Q: A lysine on one of the target's strands sits at this site, among hydrophobic and polar neighbors. The target is a PilZ domain-containing protein from Geobacteraceae, possibly just one domain of it, and the binder is a nanobody.

Target: MHGKKRSDQRFTLLSKGRMDINGAHYNCLVDNISTIGALIEVTASEQKHISVGETGILNTVLLSPVKFLCKVVRINLNQVGLQFVGN

Starting binder: EVQLLESGGGLVQPGGSLRLSCAASGRTSSDLVMGWFRQAPGKGREFVATIILSFRRTYYGDSVKGRFTISRDNSKNTAYLQMNSLRAEDTAVYYCAADDWKPRPIFEPSGYDYWGQGTQVTVSS

Predicted complex (target, then binder):
Amino acid sequence: MHGKKRSDQRFTLLSKGRMDINGAHYNCLVDNISTIGALIEVTASEQKHISVGETGILNTVLLSPVKFLCKVVRINLNQVGLQFVGN
Amino acid sequence: EVQLLESGGGLVQPGGSLRLSCAASGRTSSDLVMGWFRQAPGKGREFVATIILSFRRTYYGDSVKGRFTISRDNSKNTAYLQMNSLRAEDTAVYYCAADDWKPRPIFEPSGYDYWGQGTQVTVSS
Repeated sequence: MHGKKRSDQRFTLLSKGRMDINGAHYNCLVDNISTIGALIEVTASEQKHISVGETGILNTVLLSPVKFLCKVVRINLNQVGLQFVGN
Repeated sequence: EVQLLESGGGLVQPGGSLRLSCAASGRTSSDLVMGWFRQAPGKGREFVATIILSFRRTYYGDSVKGRFTISRDNSKNTAYLQMNSLRAEDTAVYYCAADDWKPRPIFEPSGYDYWGQGTQVTVSS
């Protein structure tokens, strides 16, 4: 559900991550992250295996290791937009 | 296991240049991230530069941006740090570091599992 929460503050996180979708593991760079989503980058060879609408787990590090259940909502070249789902 | 071997350190005058090399061997992978940190006496390890070939990305510490260039030979597991316009404050032991792609920070020593023995760079003032 899209709430009217106004978390416009994005934390620029230049960190390594891993995106797990359907048993496959994708190395990624986490460009920015907020309370509602993240922008990641993947390689061109990995991008071709990722589709809008898929769900998965984003593994990364903020202050400590974290995992986010997320849905792929946008793909532009090697950039993948993620929306965090559930709570 | 990954082994890192640095070379190219030495003594140089202010304004001079040096090129450091770091050869990686052992159990390497195509996703090996390589970079450089430095440690001056009495200080912690400071981020200098990192290269991530698979993403065609390079990152630099603020104090070296514009003066240092990191690169990597695609056919070898060797990273290079070209250091230009050297200053006295660049005097430090320079450590090569590598990470076999774990979800970890890029700009912190804690993000890297493998470390070389270090090579001394001294910029005489």

How does the binder meet that lysine?

A: All structures and binding outcomes here come from a model, not from measurement. Numbering is sequential along each chain, not an antibody scheme. The lysine is target K16, and the binder's CDR3 lies against it, while CDR2 covers target L29 and E41 through T43.

Q: The first trial makes F55S in CDR2 and F107V in CDR3. Binder F55 rests on target C28, L29, E41, V42 and T43, and F107 on target L14. Is predicted binding better, worse or tied?

A: Far worse. The model finds no reliable pose. Removing both rings probably costs hydrophobic contact, though the edits' separate effects are unknown.

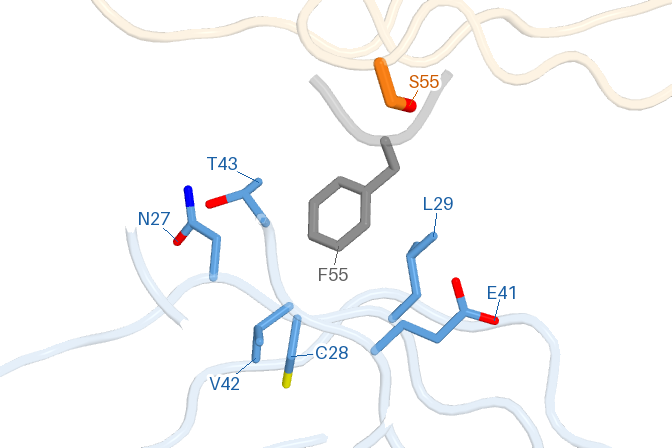
F55S laid onto the starting pose near target L29, V42 and T43, with the old side chain gray, the new one orange and target residues blue. Dashes in these pictures mark polar contacts in a single prediction; a bond that most other predictions lack is treated as absent in the text.

Q: Again from the start, F55L comes with R57L, also in CDR2. Binder R57 forms a salt bridge with target E41. Does the pair weaken predicted binding?

A: No, it looks unaffected, and the starting design remains the current lead. L55 touches target E41, V42 and T43, and L57 lies against E41. Binder I52 and Y59 pick up target L29, which may offset the lost ring and salt bridge.

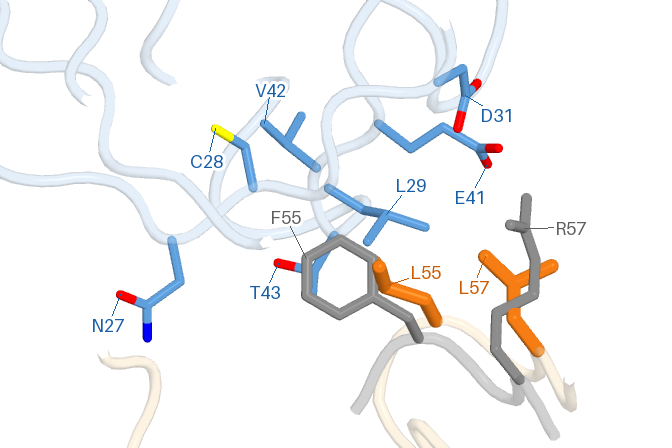
F55L and R57L beside target L29, E41, V42 and T43.

Q: Now F55I with W101V. Binder W101, in CDR3, lies across target K16, N27, C28 and L29 and hydrogen-bonds to the G17 backbone. Would this be a stronger or weaker candidate?

A: Much weaker, the model suggests, with no dependable placement. Two branched aliphatic side chains probably cannot cover what the aromatics did.

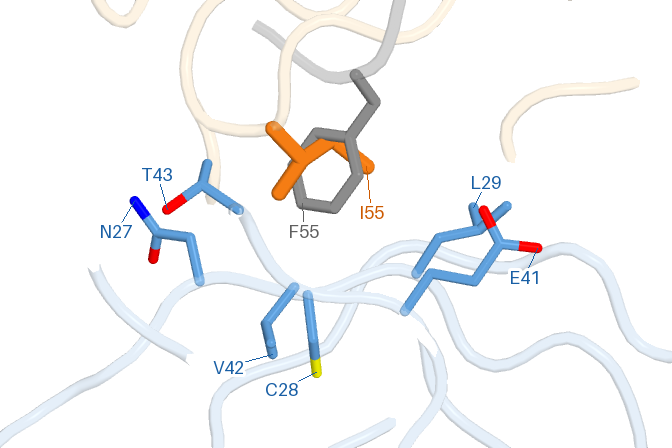
F55I near target C28, L29, V42 and T43.

Q: F55M is paired with D99Q. Binder D99, in CDR3, makes a salt bridge to target K16. How would you characterise the predicted outcome?

A: Severely impaired binding, and no settled pose. Glutamine can hydrogen-bond but lacks the charge that complements lysine. The ring at 55 also goes, so either edit could be responsible.

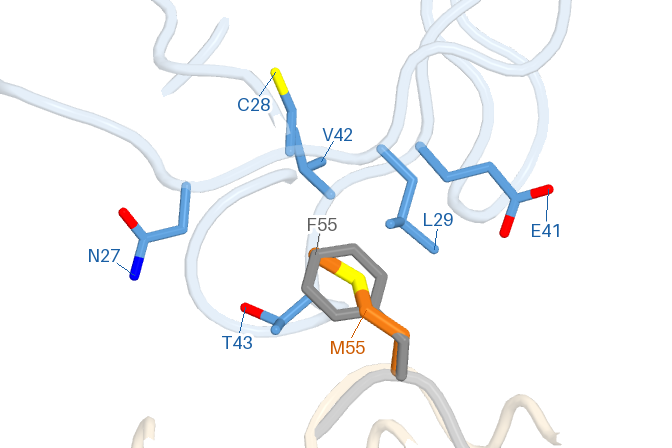
F55M near target L29, E41, V42 and T43.

Q: Next come V33D in CDR1 and R104E in CDR3. Binder V33 only grazes target K16, while R104 hydrogen-bonds to it through the backbone. Is predicted binding better, or not?

A: Not better; about unchanged, so the start stays the current lead. D33 adds a salt bridge to K16, and E104 keeps the backbone pairing and touches target V61. Binder I106 gains a backbone bond to target L14, but binder P103 leaves target N59 and T60. Gains and losses may cancel.

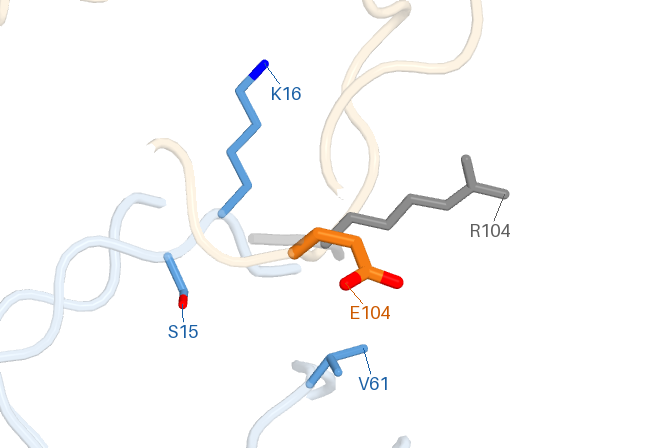
R104E beside target S15, K16 and V61.

Q: Take R57K with P103N. Binder R57 pairs with target E41, and P103, in CDR3, sits against target G17, N59 and T60. Better, worse or a tie in the prediction?

A: Better, and this becomes the current lead. K57 keeps the salt bridge and adds contact with target L29. N103 makes a backbone-mediated hydrogen bond with target K16. Binder R104 settles onto target K16 and G17, near the like-charged R18, while F55 and W101 give up some contact. Replacing the rigid proline may let the loop fit more closely, but neither edit is tested alone.

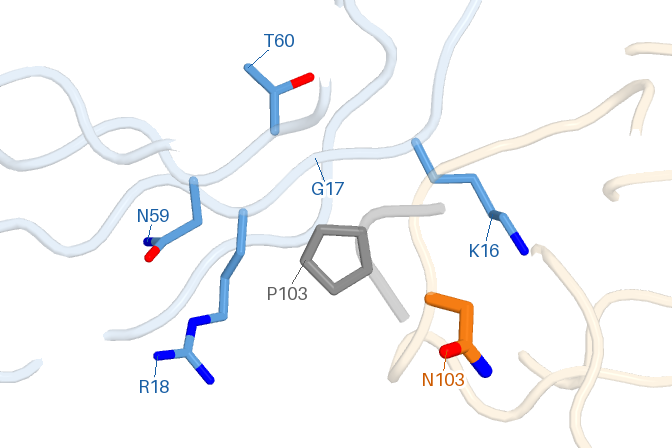
P103N near target K16, G17, N59 and T60.

Q: On that lead, D99N alters the binder's salt-bridge partner for target K16. Does it weaken predicted binding?

A: Yes, greatly, and no convincing pose remains. Asparagine is nearly the same size and shape as aspartate, so the negative charge is probably what matters. That also fits the trial containing D99Q.

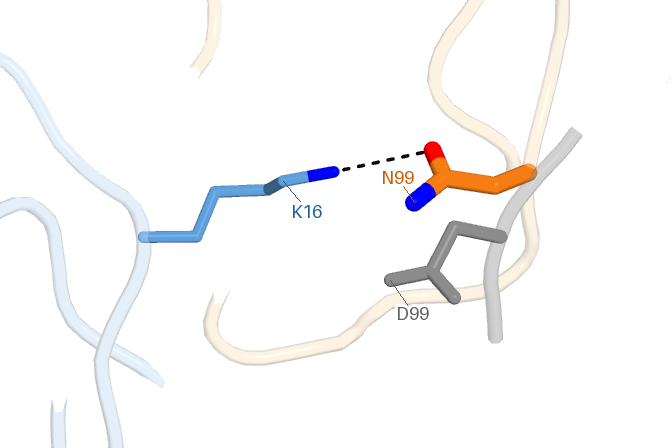
D99N beside target K16.

Q: Now F55L alone. In the current lead, binder F55 covers target C28, L29, V42 and T43. A stronger or weaker candidate?

A: Weaker, by the prediction. L55 reaches only V42 and T43. Binder W101 shifts from target L29 to C28, and binder P105 loses target V61. Leucine seems to cover this patch less well than a flat ring. The earlier tie with leucine involved a different background and an accompanying edit that may have compensated.

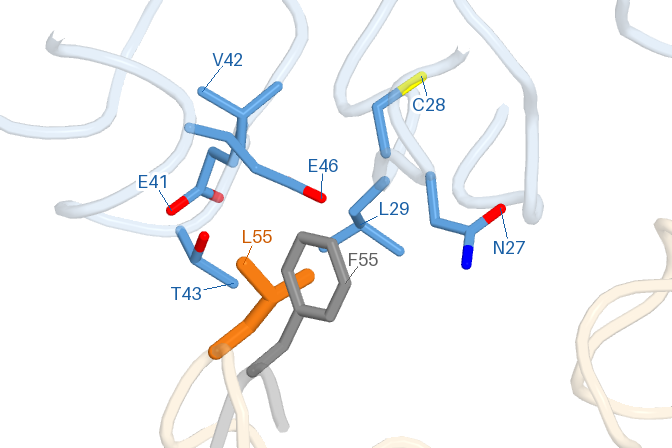
F55L near target C28, L29, V42 and T43.

Q: K102L and I106F both fall in CDR3. Binder K102 has no lasting contact with the target, and I106 rests on target L14, S15 and K16. What is the predicted outcome?

A: Heavily impaired binding. L102 still makes no steady contact, while F106 keeps the old neighbors and adds target L29. Binder P105 loses target V61, but the contacts do not explain so large a drop.

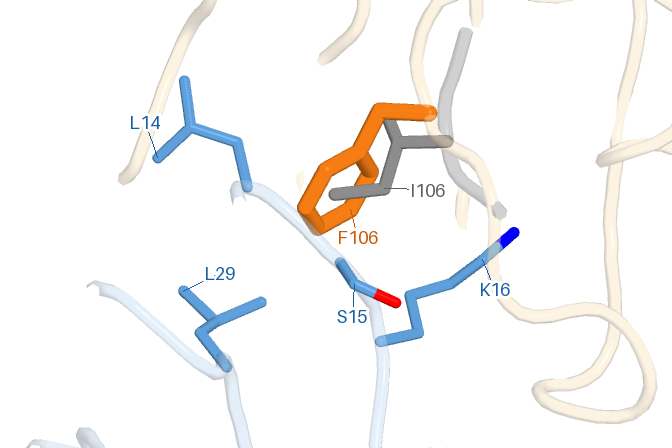
I106F among target L14, S15, K16 and L29.

Q: Consider R104Y. Binder R104 pairs backbones with target K16, touches K16, G17, T60 and V61, and lies close to target R18. Is binding expected to be better, or not?

A: Better, yes, and R104Y joins the current lead. Y104 keeps the backbone bond and those packing contacts, and extends to target N59. Binder I52 now touches target K16, and F55 regains target E41. The ring probably fits this surface well. Removing a positive charge near R18 may help too, although the earlier variant with glutamate here only tied.

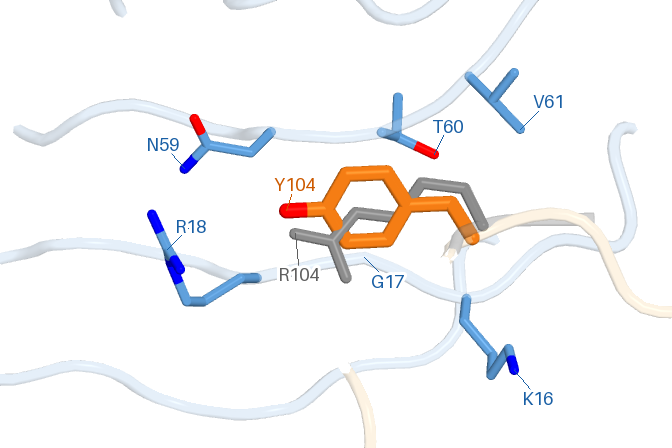
R104Y among target K16, G17, R18, N59, T60 and V61.

Q: S54M changes a CDR2 residue that just brushes target T43. Is the prediction better, worse or a tie?

A: A tie, so the edit is not kept. M54 lies against target N27 and T43, and binder F55 also reaches N27, but binder W101 loses target L29. The longer side chain seems to trade contact in one place for contact in another.

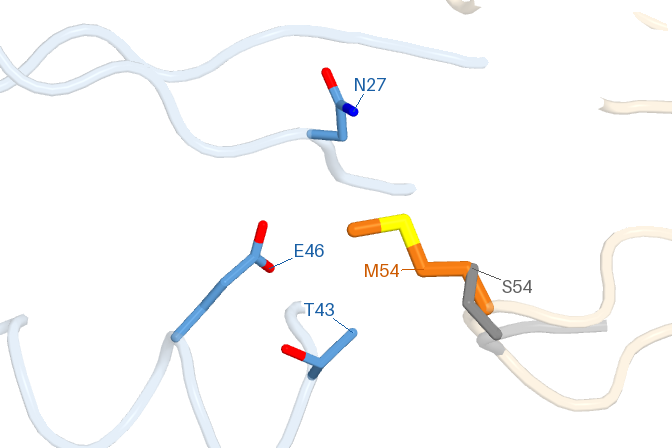
S54M near target N27, T43 and E46.

Q: I106K comes with G111K, both in CDR3. Binder I106 now rests on target S15 and K16, and the G111 backbone hydrogen-bonds to K16. Do these weaken predicted binding?

A: Yes, sharply; the model cannot place the binder with confidence. Added positive charges beside the target's lysine would plausibly repel it. Losing isoleucine's packing or glycine's flexibility could also contribute.

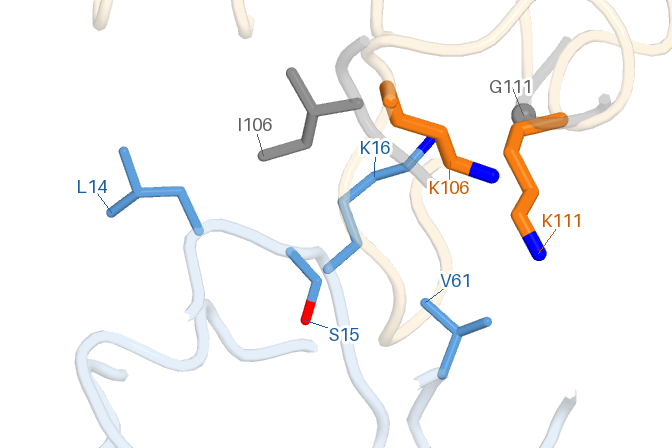
I106K and G111K laid onto the current lead's pose near target L14, S15, K16 and V61.

Q: W101T is a single edit to the binder tryptophan, which here spans target K16, N27 and L29. Stronger or weaker?

A: Far weaker in the prediction, without a trustworthy pose. Threonine is probably too small to bridge these strands as the broad indole does. The variant with valine here fits that reading.

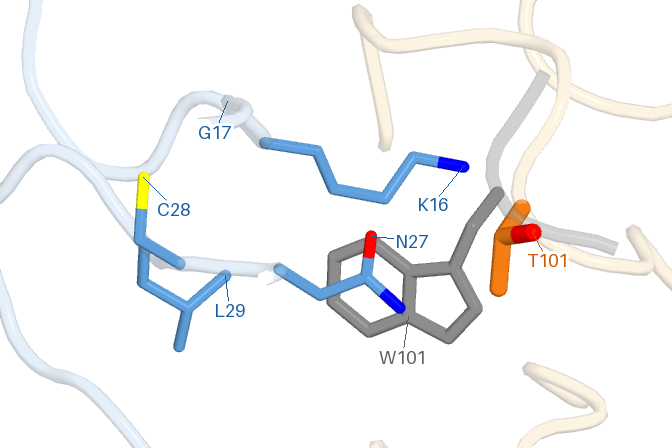
W101T near target K16, N27, C28 and L29.

Q: Next are Y59L in CDR2 and N103G. Binder Y59 makes only glancing contact with target L29, and N103 has its backbone-mediated bond with target K16. How does the model characterise this pair?

A: Essentially unchanged binding, and the current lead stands. L59 touches target L14, binder I52 leaves K16, and G103 keeps the hydrogen bond. A backbone bond needs no particular side chain, which may explain why glycine is tolerated.

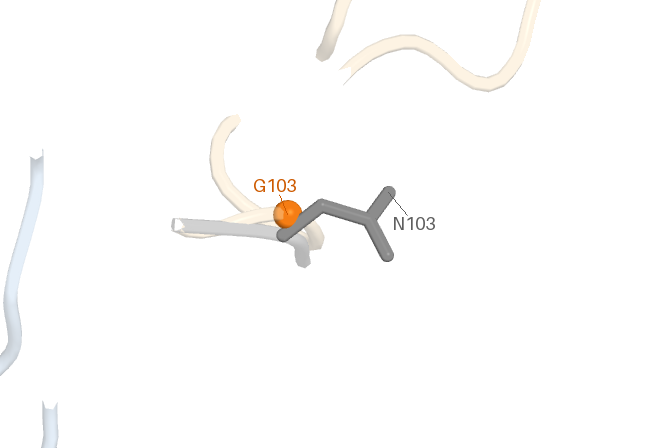
N103G, with no target residue close enough to be drawn.

Q: F55H replaces the binder ring that covers target C28, L29, E41, V42 and T43. Is predicted binding better, or not?

A: Not better; much the same, so phenylalanine stays. H55 touches target N27, L29, V42 and T43 and hydrogen-bonds to the N27 backbone. Binder I52 adds contact with L29, and K57 with E41. Histidine's flat ring appears to substitute where leucine alone falls short.

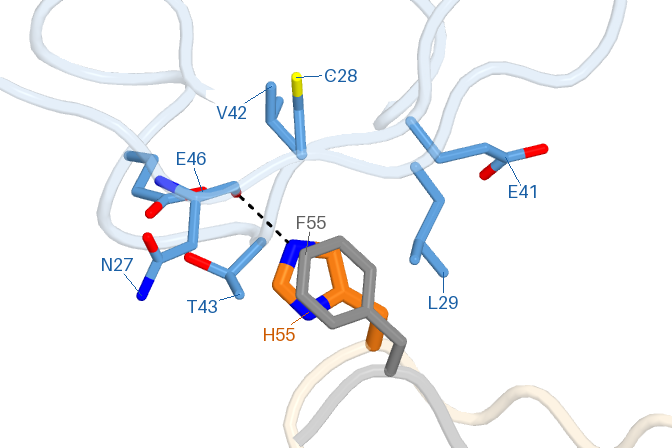
F55H among target N27, L29, V42 and T43.

Q: F55L is combined with N103S, changing that same ring and the binder residue whose backbone bonds with target K16. Better, worse or tied, as modelled?

A: Worse. S103 keeps the bond, but L55 again reaches only target V42 and T43, and binder W101 slips from target L29 to C28. Binder I52 loses K16, while P105 gains a backbone bond to it and I106 touches target L14. The resemblance to F55L alone points to leucine as the likely cause.

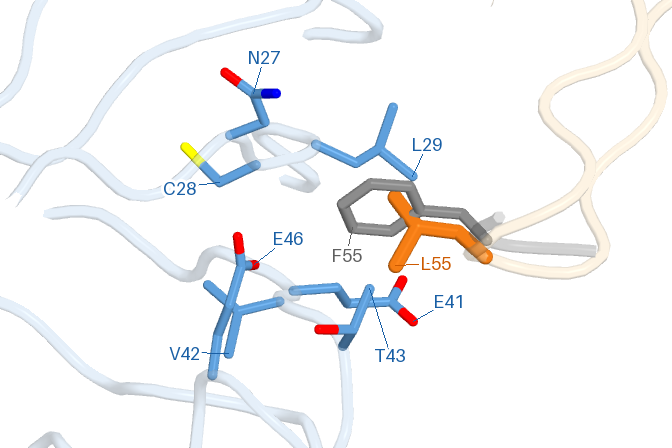
F55L near target L29, E41, V42 and T43.

Q: Which design is best overall?

A: The one carrying R57K, P103N and R104Y. It is predicted to bind far better than the start, with a confidently modelled interface.

Final binder: EVQLLESGGGLVQPGGSLRLSCAASGRTSSDLVMGWFRQAPGKGREFVATIILSFRKTYYGDSVKGRFTISRDNSKNTAYLQMNSLRAEDTAVYYCAADDWKNYPIFEPSGYDYWGQGTQVTVSS

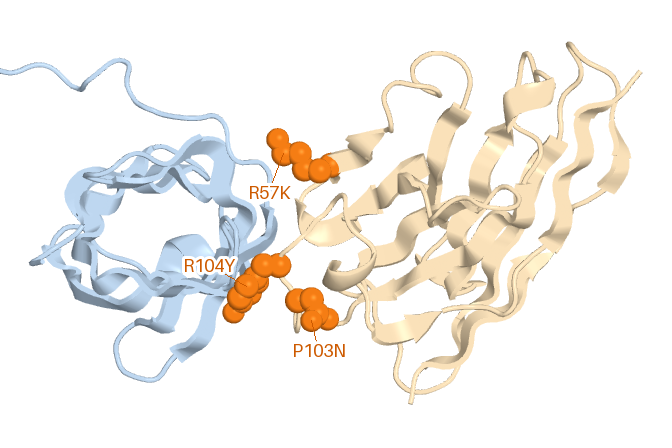
The final complex, with the target pale blue, the binder pale orange and side chains that differ from the start as orange spheres.

Q: What does this target want from a binder?

A: The predictions favor a binder built around target K16, with a negative charge at binder 99 and backbone hydrogen bonds from 103, 104 and 111. They favor tryptophan at 101 across target K16, N27 and L29, and tyrosine at 104 over target G17 and N59 through V61. Position 55 does best with a flat ring, phenylalanine or histidine, on target L29, V42 and T43.

The best design also pairs binder K57 with target E41 and sets hydrophobic I106 and F107 along target L14 to K16, though these positions are never edited alone. Positions 54, 59 and 103 appear more forgiving.

The predictions argue against neutralizing 99, shrinking 101, putting leucine alone at 55 or adding lysines at both 106 and 111. Extra contacts do not guarantee a predicted gain, so the charge pairing with K16 and the aromatic cover around it come first.